Designing a minibinder for the phosphatase SixA

A phenylalanine sits in a loop of the target, flanked by acidic residues and a second aromatic ring, with a largely hydrophobic strand nearby. This is the site offered to a 67-residue minibinder by phosphohistidine phosphatase SixA, from a bacterium of the candidate division Zixibacteria.

Target sequence: MRFYIVRHAQAKSKEEDPERPLTEIGRQEIKQTGSLAAEREMKNVTKIFHSGKARAKETAELLAEHTNPDIKPEEAQGLQPKDDPKHWVDRLKNGEFAGDVAVVGHLPHVARLATHLLCKNADEDFFDPHGASIFCLEQDEDKKWLLKWMITPETT

Starting binder: MELVKVVEENGKVDLAKVLPGTYEALEAKISENKIELFLRNVKTGEEAKIVFRRNPETGKLKVEVYR

Predicted starting complex, target first:
């Protein structure tokens, strides 16, 4: 089983727009990383979840368009910036999903979730992923999570 | 290929600056207090390594990146 962790793409500040939609740069970056992820088997994703915030929902919609356009992204609990990463760790441990799953969320939660899965009993947020970055984690036969690949949008 | 540490222990890793682009995992070495993730850039072939270390006395986790 593969689990994809995505930080929402660059969004406008509250001063620019209170609803904080994605910037044009953010839209281009998620299209880039989504297309690269599709080439690396993310076309097999069966569900895409997001936090419900506009910037995460828009990121999830663009991600689906470029990986598996048959997927309609869904809002899920446990993906807010300050949510406990154990919520999603437990969902994955309980075997709720038959196929590959993606979540679109926010810092610091996405970094804490990745660290929690890769490093048992870890609650640190060592990574500072760029918006639109995608981490592909794969569970082995011993139920351990391993990094399969990661995509960071390129600045040029 | 020699790998040089680019991030100090306990430092936050800015992946866009340190590991830009697409990296695939080559291998993972897992022990009680250390996880080493060996990576390769898919376009350039450049190798990198992410190391998680746990201090067995304090339980504190540290991260290092090499490239």
């Amino acid at each position: 089983m593969r689990f994809y962790i995505v930080r929402h793409a660059q969004a406008k500040s509250k001063e620019e727009d209170p609803e904080r939609p994605l910037t044009e740069i953010g839209r281009q970056e998620i299209k880039q990383t989504g297309s690269l992820a599709a080439e690396r088997e993310m076309k097999n994703v069966t569900k895409i979840f997001h936090s419900g915030k506009a910037r995460a929902k828009e990121t999830a919609e663009l991600l689906a368009e470029h990986t598996n356009p048959d997927i309609k992204p869904e809002e899920a609990q446990g993906l807010q910036p300050k949510d406990d990463p154990k919520h999603w760790v437990d969902r994955l441990k309980n075997g709720e999903f038959a196929g590959d799953v993606a979540v679109v969320g926010h810092l610091p939660h996405v970094a804490r979730l990745a660290t929690h899965l890769l490093c048992k009993n870890a609650d640190e947020d060592f990574f500072d992923p760029h918006g639109a970055s995608i981490f592909c984690l794969e569970q082995d036969e011993d139920k351990k999570w391993l990094l399969k690949w990661m995509i960071t949008p390129e600045t040029t | 290929m020699e790998l040089v540490k680019v991030v100090e222990e306990n430092g936050k890793v800015d992946l866009a600056k340190v590991l830009p682009g697409t990296y695939e995992a080559l291998e993972a070495k897992i022990s009680e207090n250390k996880i080493e993730l060996f990576l390769r850039n898919v376009k350039t072939g450049e190798e990198a390594k992410i190391v998680f270390r746990r201090n067995p006395e304090t339980g504190k986790l540290k991260v290092e990146v090499y490239r």

Every structure and every change in binding here is computed, not measured. All mutations are in the binder, and each variant is compared with the template, the best design up to that point.

Is p.Lys43Arg worth making, given that the binder's loop residue Lys43 forms a salt bridge with the target's Glu154? Probably, yes. A gain in binding is predicted, and this variant becomes the template. Arg43 makes the same bridge, as either positive side chain can, so the contacts do not explain the gain.

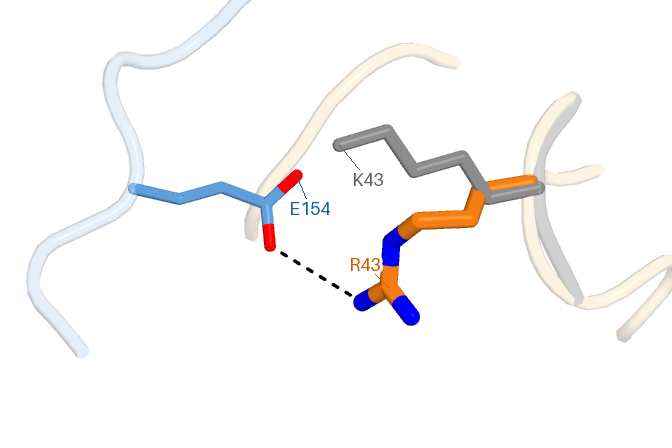
The p.Lys43Arg mutation beside the target's Glu154, with the old side chain gray, the new one orange and target residues blue. The close-ups each come from a single predicted structure, whose polar contacts are dashed; the text goes by what most predictions agree on, which may be fewer bonds.

Is p.Val7Ile/p.Lys34Pro/p.Arg43Lys predicted to bind better or worse, when Val7 in strand 1 rests on the target's Phe126, loop residue Lys34 has no steady contact and Arg43 pairs with the target's Glu154? Neither. Predicted binding is about the same, and the template stays. The new residues repeat the roles of the old, which may be why. Elsewhere, binder Thr22 gains contact with target Arg40, while binder Lys12 loses packing against target Asp125.

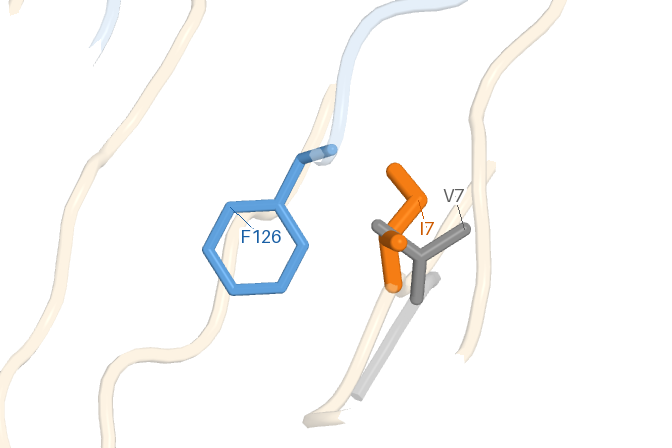
A view of p.Val7Ile with the target's Phe126.

Assume p.Ala16Asn/p.Glu24Arg/p.Phe52Val/p.Arg54Tyr is introduced. Loop residue Ala16 lies against the target's His130, and Glu24 in strand 2 pairs with its Arg40. In strand 4, Phe52 contacts the target's Cys119 and Phe127, and Arg54 grazes its Lys120 and Ala122. Is binding predicted to drop? Yes, steeply, and the variant cannot be placed reliably on the target. Turning a salt bridge into like charges and shrinking an aromatic side chain are plausible causes, but neither is isolated.

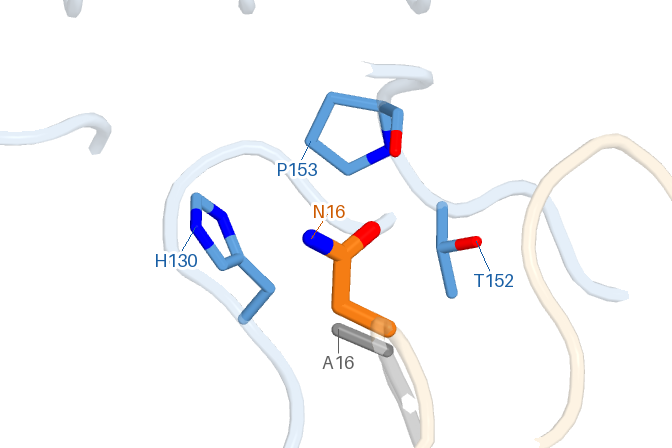
The p.Ala16Asn site with the target's His130, Thr152 and Pro153.

Consider p.Val13Met/p.Leu15Phe/p.Leu39Gln/p.Phe52Leu. Val13 forms backbone hydrogen bonds with the target's Phe126 and Asp128 and touches its Phe127. In the same binder loop, Leu15 nestles against the target's Phe127, Pro129 and Phe135. Leu39 in strand 3 brushes the target's Leu147 and Met150, and Phe52 meets its Cys119 and Phe127. Does the set help, hurt or do nothing? It hurts badly in the prediction, leaving no dependable binding arrangement. Reshaping so much of a hydrophobic surface may spoil the fit, though no one mutation can be blamed.

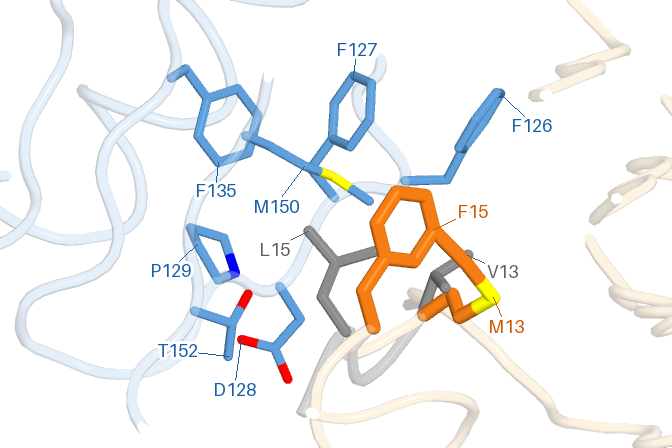
The p.Leu15Phe and p.Val13Met mutations near the target's Phe126, Phe127, Asp128 and Phe135.

Take p.Ala25Val/p.Glu27Asp/p.Arg43Lys/p.Ala48Ile. Ala25 in strand 2 touches the target's Lys148 and hydrogen-bonds to it backbone to backbone, and Arg43 pairs with the target's Glu154. Glu27 in strand 2 and Ala48 in strand 4 have no lasting contact. Does this make the modelled association less stable? No, it is predicted to become more stable, and all four mutations enter the template. Val25 keeps alanine's contacts and also reaches the target's Leu147, Lys43 keeps the salt bridge, and Asp27 and Ile48 stay clear of the target.

Binder Ile30 now meets target Leu118 and Cys119, and binder Ile35 meets target Phe126, while the binder's Val7, Leu15 and Tyr23 lose packing against the target's Phe126, Pro129 and Met150, respectively. Valine suits a strand and adds hydrophobic surface, so it may contribute, but the credit belongs to the set.

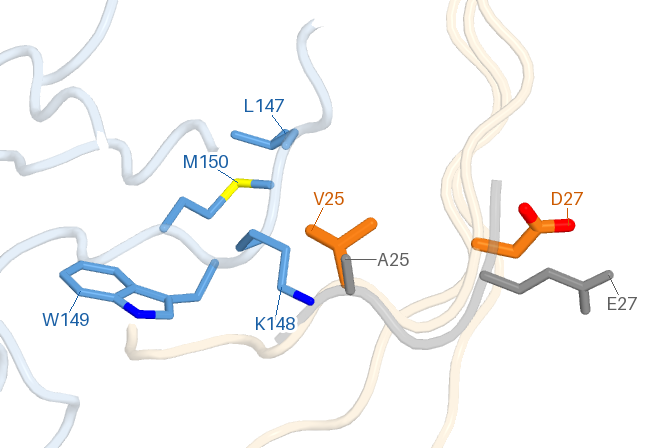
The p.Ala25Val and p.Glu27Asp mutations alongside the target's Leu147, Lys148, Trp149 and Met150.

Is p.Tyr23Ser good or bad for predicted binding, where Tyr23 in strand 2 shares a backbone hydrogen bond with the target's Met150? Bad, and by a wide computed margin. Ser23 keeps that bond, so the contacts do not account for the loss. The tyrosine side chain may help hold the binder's strand in shape.

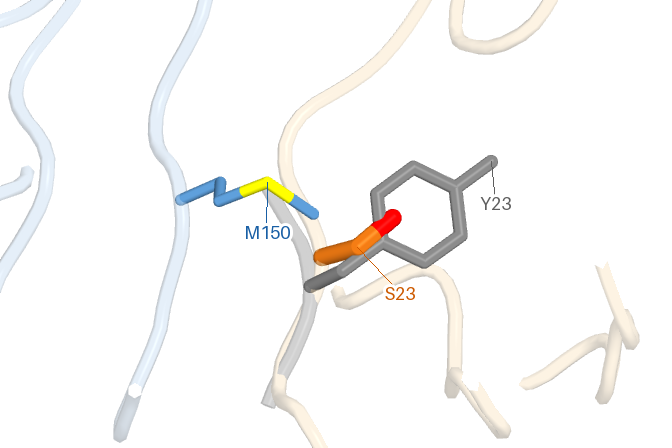
A close-up of p.Tyr23Ser with the target's Met150.

Now take p.Lys12Gln/p.Leu19Ile/p.Leu39Gln/p.Phe52Ala. Loop residue Lys12 lies on the target's Phe126 and forms salt bridges with its Asp125 and Asp128. Leu19, also in a loop, rests on the target's Met150, which Leu39 only skims, and Phe52 sits against the target's Phe126 and Phe127. Is it worth it? Probably not. Binding is predicted to fall sharply, and no trustworthy complex emerges. The binder gives up both a charge facing an acidic loop and much hydrophobic surface, and either could matter.

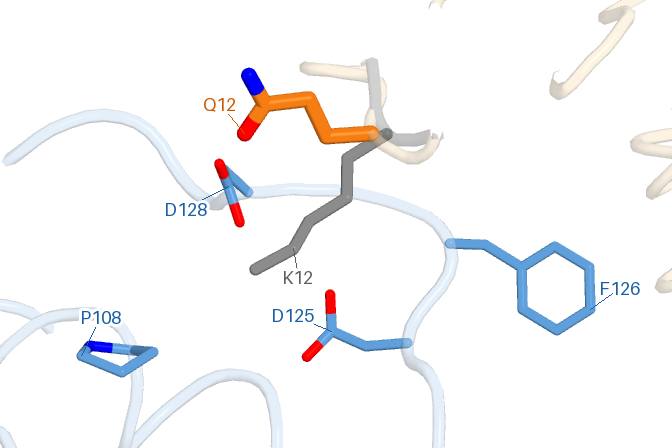
An overlay showing p.Lys12Gln with the target's Asp125, Phe126 and Asp128.

In p.Asp14Thr/p.Leu15Ile/p.Tyr23Phe/p.Arg54Phe, loop residue Asp14 starts out just within reach of the target's Asp128 and His130. Leu15 contacts the target's Phe127 and Phe135 and the backbone of its Asp128, and Tyr23 bonds to the backbone of its Met150. Arg54 pairs with the target's Glu124 and hydrogen-bonds to the backbone of its Asp125. Is this variant expected to bind better or worse? Much worse than the template, by prediction, with its position on the target unresolved. Phenylalanine cannot supply arginine's polar interactions, which is one possible cause among several.

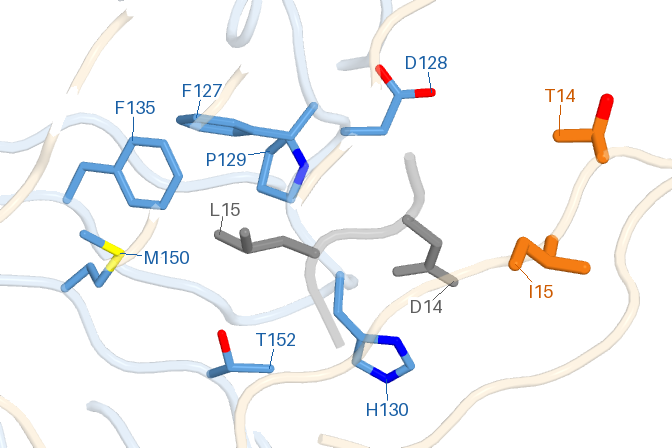
An overlay showing p.Leu15Ile and p.Asp14Thr with the target's Phe127, Asp128, His130 and Phe135.

Suppose p.Val7Ile is made alone, now that Val7 has no steady contact with the target. Is binding predicted to drop? No, it is predicted to stay level, and the template is unchanged. Ile7 also stays off the target, so its extra carbon probably has little to act on.

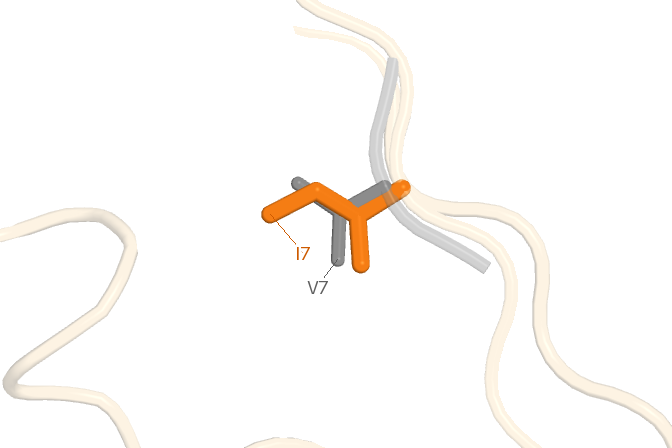
The p.Val7Ile site, with no target residue near enough to be drawn.

How does p.Asp14Arg/p.Leu39Glu/p.Phe52Val rate, with Asp14 grazing the target's Asp128 and His130, Leu39 skimming its Met150 and Phe52 lying against its Phe126 and Phe127? It hurts predicted binding severely, and the model settles on no reliable complex. A reversed charge, a new charge beside methionine and a lost ring are all suspects. Each variant that shrinks Phe52 fares this way, but always with other mutations present.

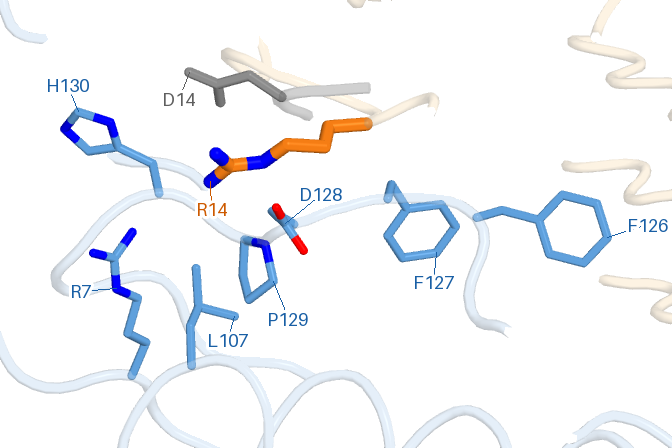
An overlay showing p.Asp14Arg with the target's Arg7, Asp128 and His130.

Does p.Leu39Phe, at a residue that only brushes the target's Met150, make the modelled association less stable? Yes, far less stable in the prediction. Phe39 does press against the target's Leu147 and Met150, and binder Leu15 also reaches that methionine. However, binder Ile30 loses target Leu118, and binder Arg54 loses its bond to the backbone of target Asp125. The larger ring may improve local packing at the cost of unseating other parts of the binder.

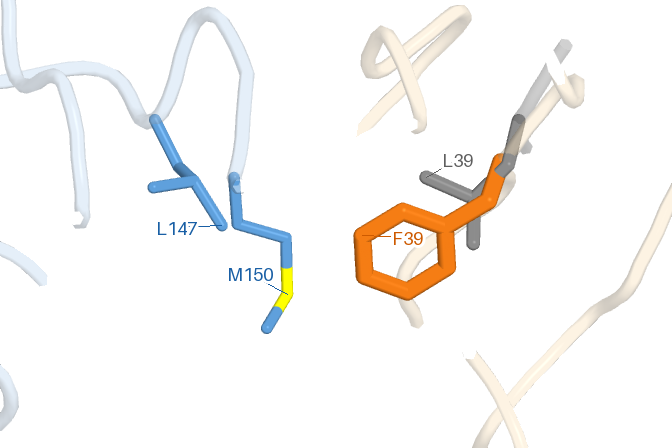
The p.Leu39Phe mutation next to the target's Leu147 and Met150.

Good or bad for computed binding: p.Ile30Gln, at a loop residue that leans on the target's Leu118 and Cys119? Bad, with a large predicted loss. Gln30 still touches the cysteine, but trades packing against the leucine for a hydrogen bond to its backbone. That polar bond is apparently a poor substitute for hydrophobic contact.

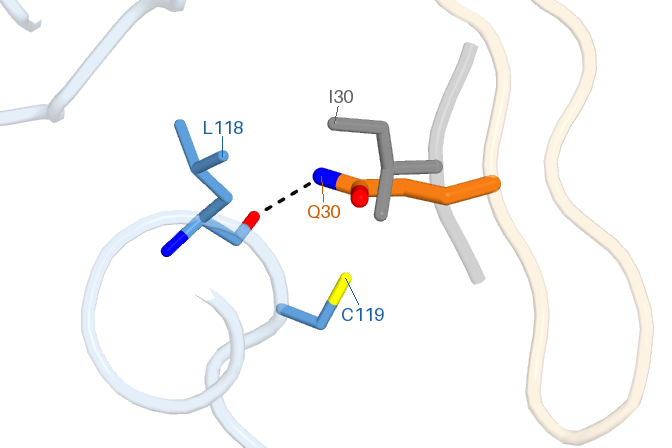
A view of p.Ile30Gln with the target's Leu118 and Cys119.

Consider p.Leu19Tyr/p.Tyr23Phe/p.Val25Ile/p.Glu32Lys. Leu19 touches the target's Met150, and Tyr23 bonds to that residue's backbone. Val25 lies along the target's Leu147 and Lys148, bonding to the latter's backbone, while loop residue Glu32 grazes the target's Cys119, Asn121, Ala122 and Phe126. Is the set worth making? Probably not. Predicted binding falls a long way, and the binder's placement becomes uncertain. Bulkier residues at 19 and 25 may crowd the paired strands, although the other mutations could equally be responsible.

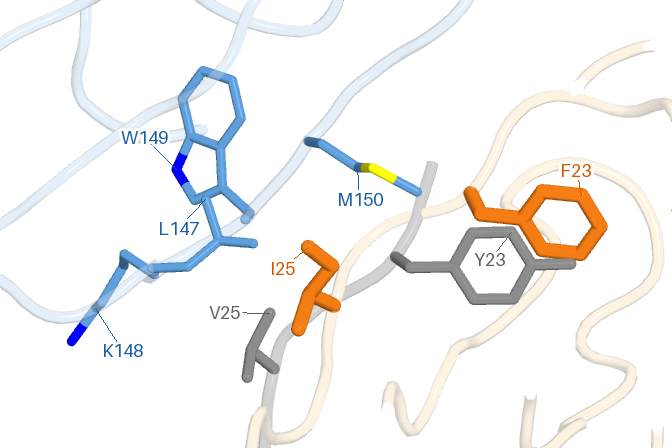
The p.Val25Ile and p.Tyr23Phe mutations beside the target's Leu147, Lys148, Trp149 and Met150.

Is p.Leu37Val predicted to bind better or worse, given that Leu37 in strand 3 makes only slight contact with the target's Met150? Far worse than the template, according to the prediction. Val37 has no lasting contact with the target. So small a lost contact hardly explains the result, and the shorter side chain may also leave a gap in the binder's own packing.

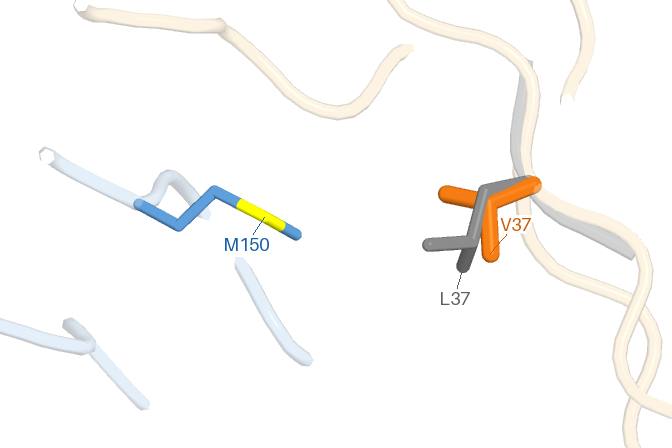
The p.Leu37Val site with the target's Met150.

Assume p.Val6Thr/p.Val7Ile/p.Lys34Pro is introduced, where Val6 and Val7 in strand 1 stay off the target and Lys34 just reaches its Phe126. Is binding predicted to drop? No, it is predicted to rise, and all three mutations join the template. None of the new residues holds a steady target contact. Instead, binder Asp14 settles against target His130, binder Ser31 forms a backbone hydrogen bond with target Lys120, and binder Asn33 meets target Phe126, while binder Ile30 loses target Cys119. Proline may favor a useful loop shape, but that is uncertain, since p.Val7Ile and p.Lys34Pro also appear in an earlier neutral variant.

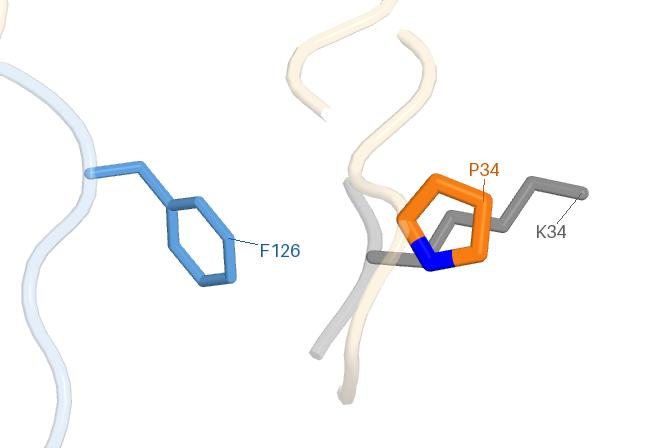
A close-up of p.Lys34Pro with the target's Phe126.

Does p.Asp14Glu/p.Ala16Ile/p.Leu61Ile help, hurt or do nothing, when Asp14 hydrogen-bonds to the target's His130, Ala16 rests on that histidine and Leu61 in strand 5 contacts the target's Phe126? It hurts predicted binding greatly, and the binder docks differently. Glu14 bonds to the target's Thr155 but lies near the like charge of its Glu29. Ile16 moves to the target's Thr33, Leu36 and Pro153, and Ile61 to its Asp128. Larger side chains may not fit beside the histidine, though the mutations are not tested separately.

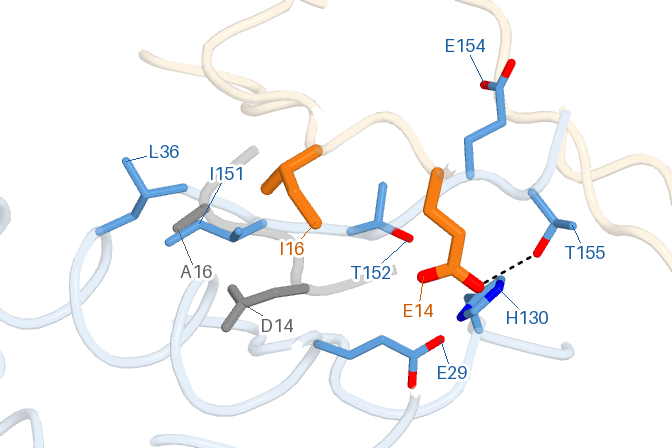
An overlay showing p.Asp14Glu and p.Ala16Ile with the target's Glu29, Leu36, His130 and Thr155.

Does p.Asp14Tyr, replacing the residue that touches and hydrogen-bonds to the target's His130, make the modelled association less stable? Yes, it is predicted to become less stable. Tyr14 lies against the target's Asp128 instead, and binder Leu39 loses target Met150. A short carboxylate probably reaches the histidine in a way the long aromatic side chain cannot.

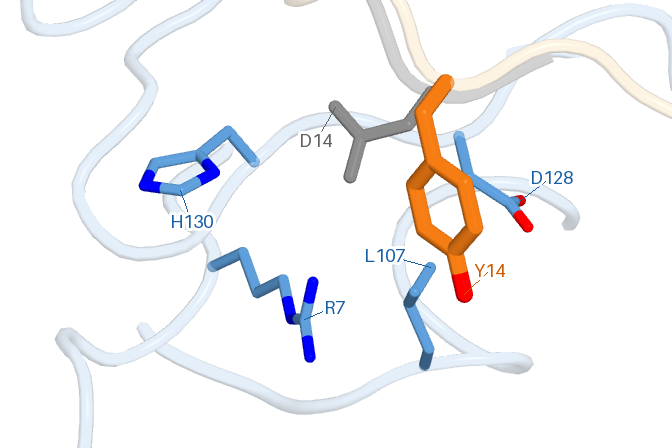
The p.Asp14Tyr mutation among the target's Arg7, Leu107, Asp128 and His130.

Which design comes out best? It is the template carrying p.Val6Thr/p.Val7Ile/p.Ala25Val/p.Glu27Asp/p.Lys34Pro/p.Ala48Ile, with position 43 back to lysine. Its modelled interface is confident, and it is predicted to bind far better than the starting design.

Final binder: MELVKTIEENGKVDLAKVLPGTYEVLDAKISENPIELFLRNVKTGEEIKIVFRRNPETGKLKVEVYR

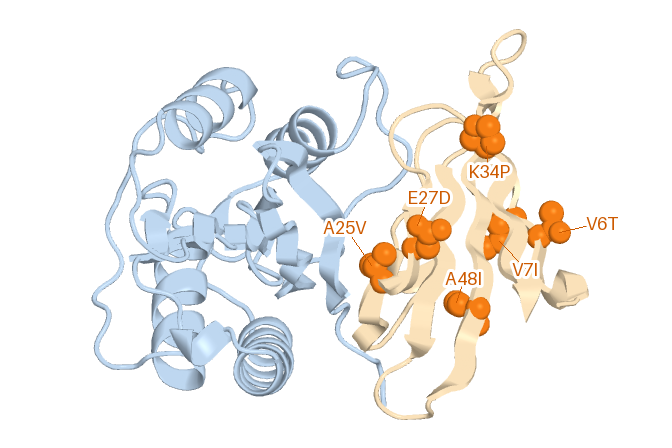
The whole final complex, with the target pale blue, the binder pale orange and side chains that differ from the start as orange spheres.

What does this target want from a binder? The predictions favor backbone pairing in two places: binder Gly21, Tyr23 and Val25 along target Thr152, Met150 and Lys148, and binder Val13 and Leu15 along target Phe126 and Asp128. Around the target's Phe126 and Phe127, the best design places hydrophobic Val13, Leu15, Ile35, Phe52 and Leu61. Its Lys12 and Arg54 offer positive charge to the target's Glu124, Asp125 and Asp128, its Glu24 meets target Arg40, and its small Ala16 sits against target His130. Support for these side chains comes from the modelled contacts and from mutations made in groups.

Single mutations give firmer guidance. The predictions favor keeping the binder's aspartate at 14 for target His130, tyrosine at 23, hydrophobic isoleucine at 30 for target Leu118, and leucines at 37 and 39 near target Met150. They argue against a bulky ring at 14 or 39, a polar residue at 30, and shortening the side chain at 23 or 37, even where its contact with the target looks slight.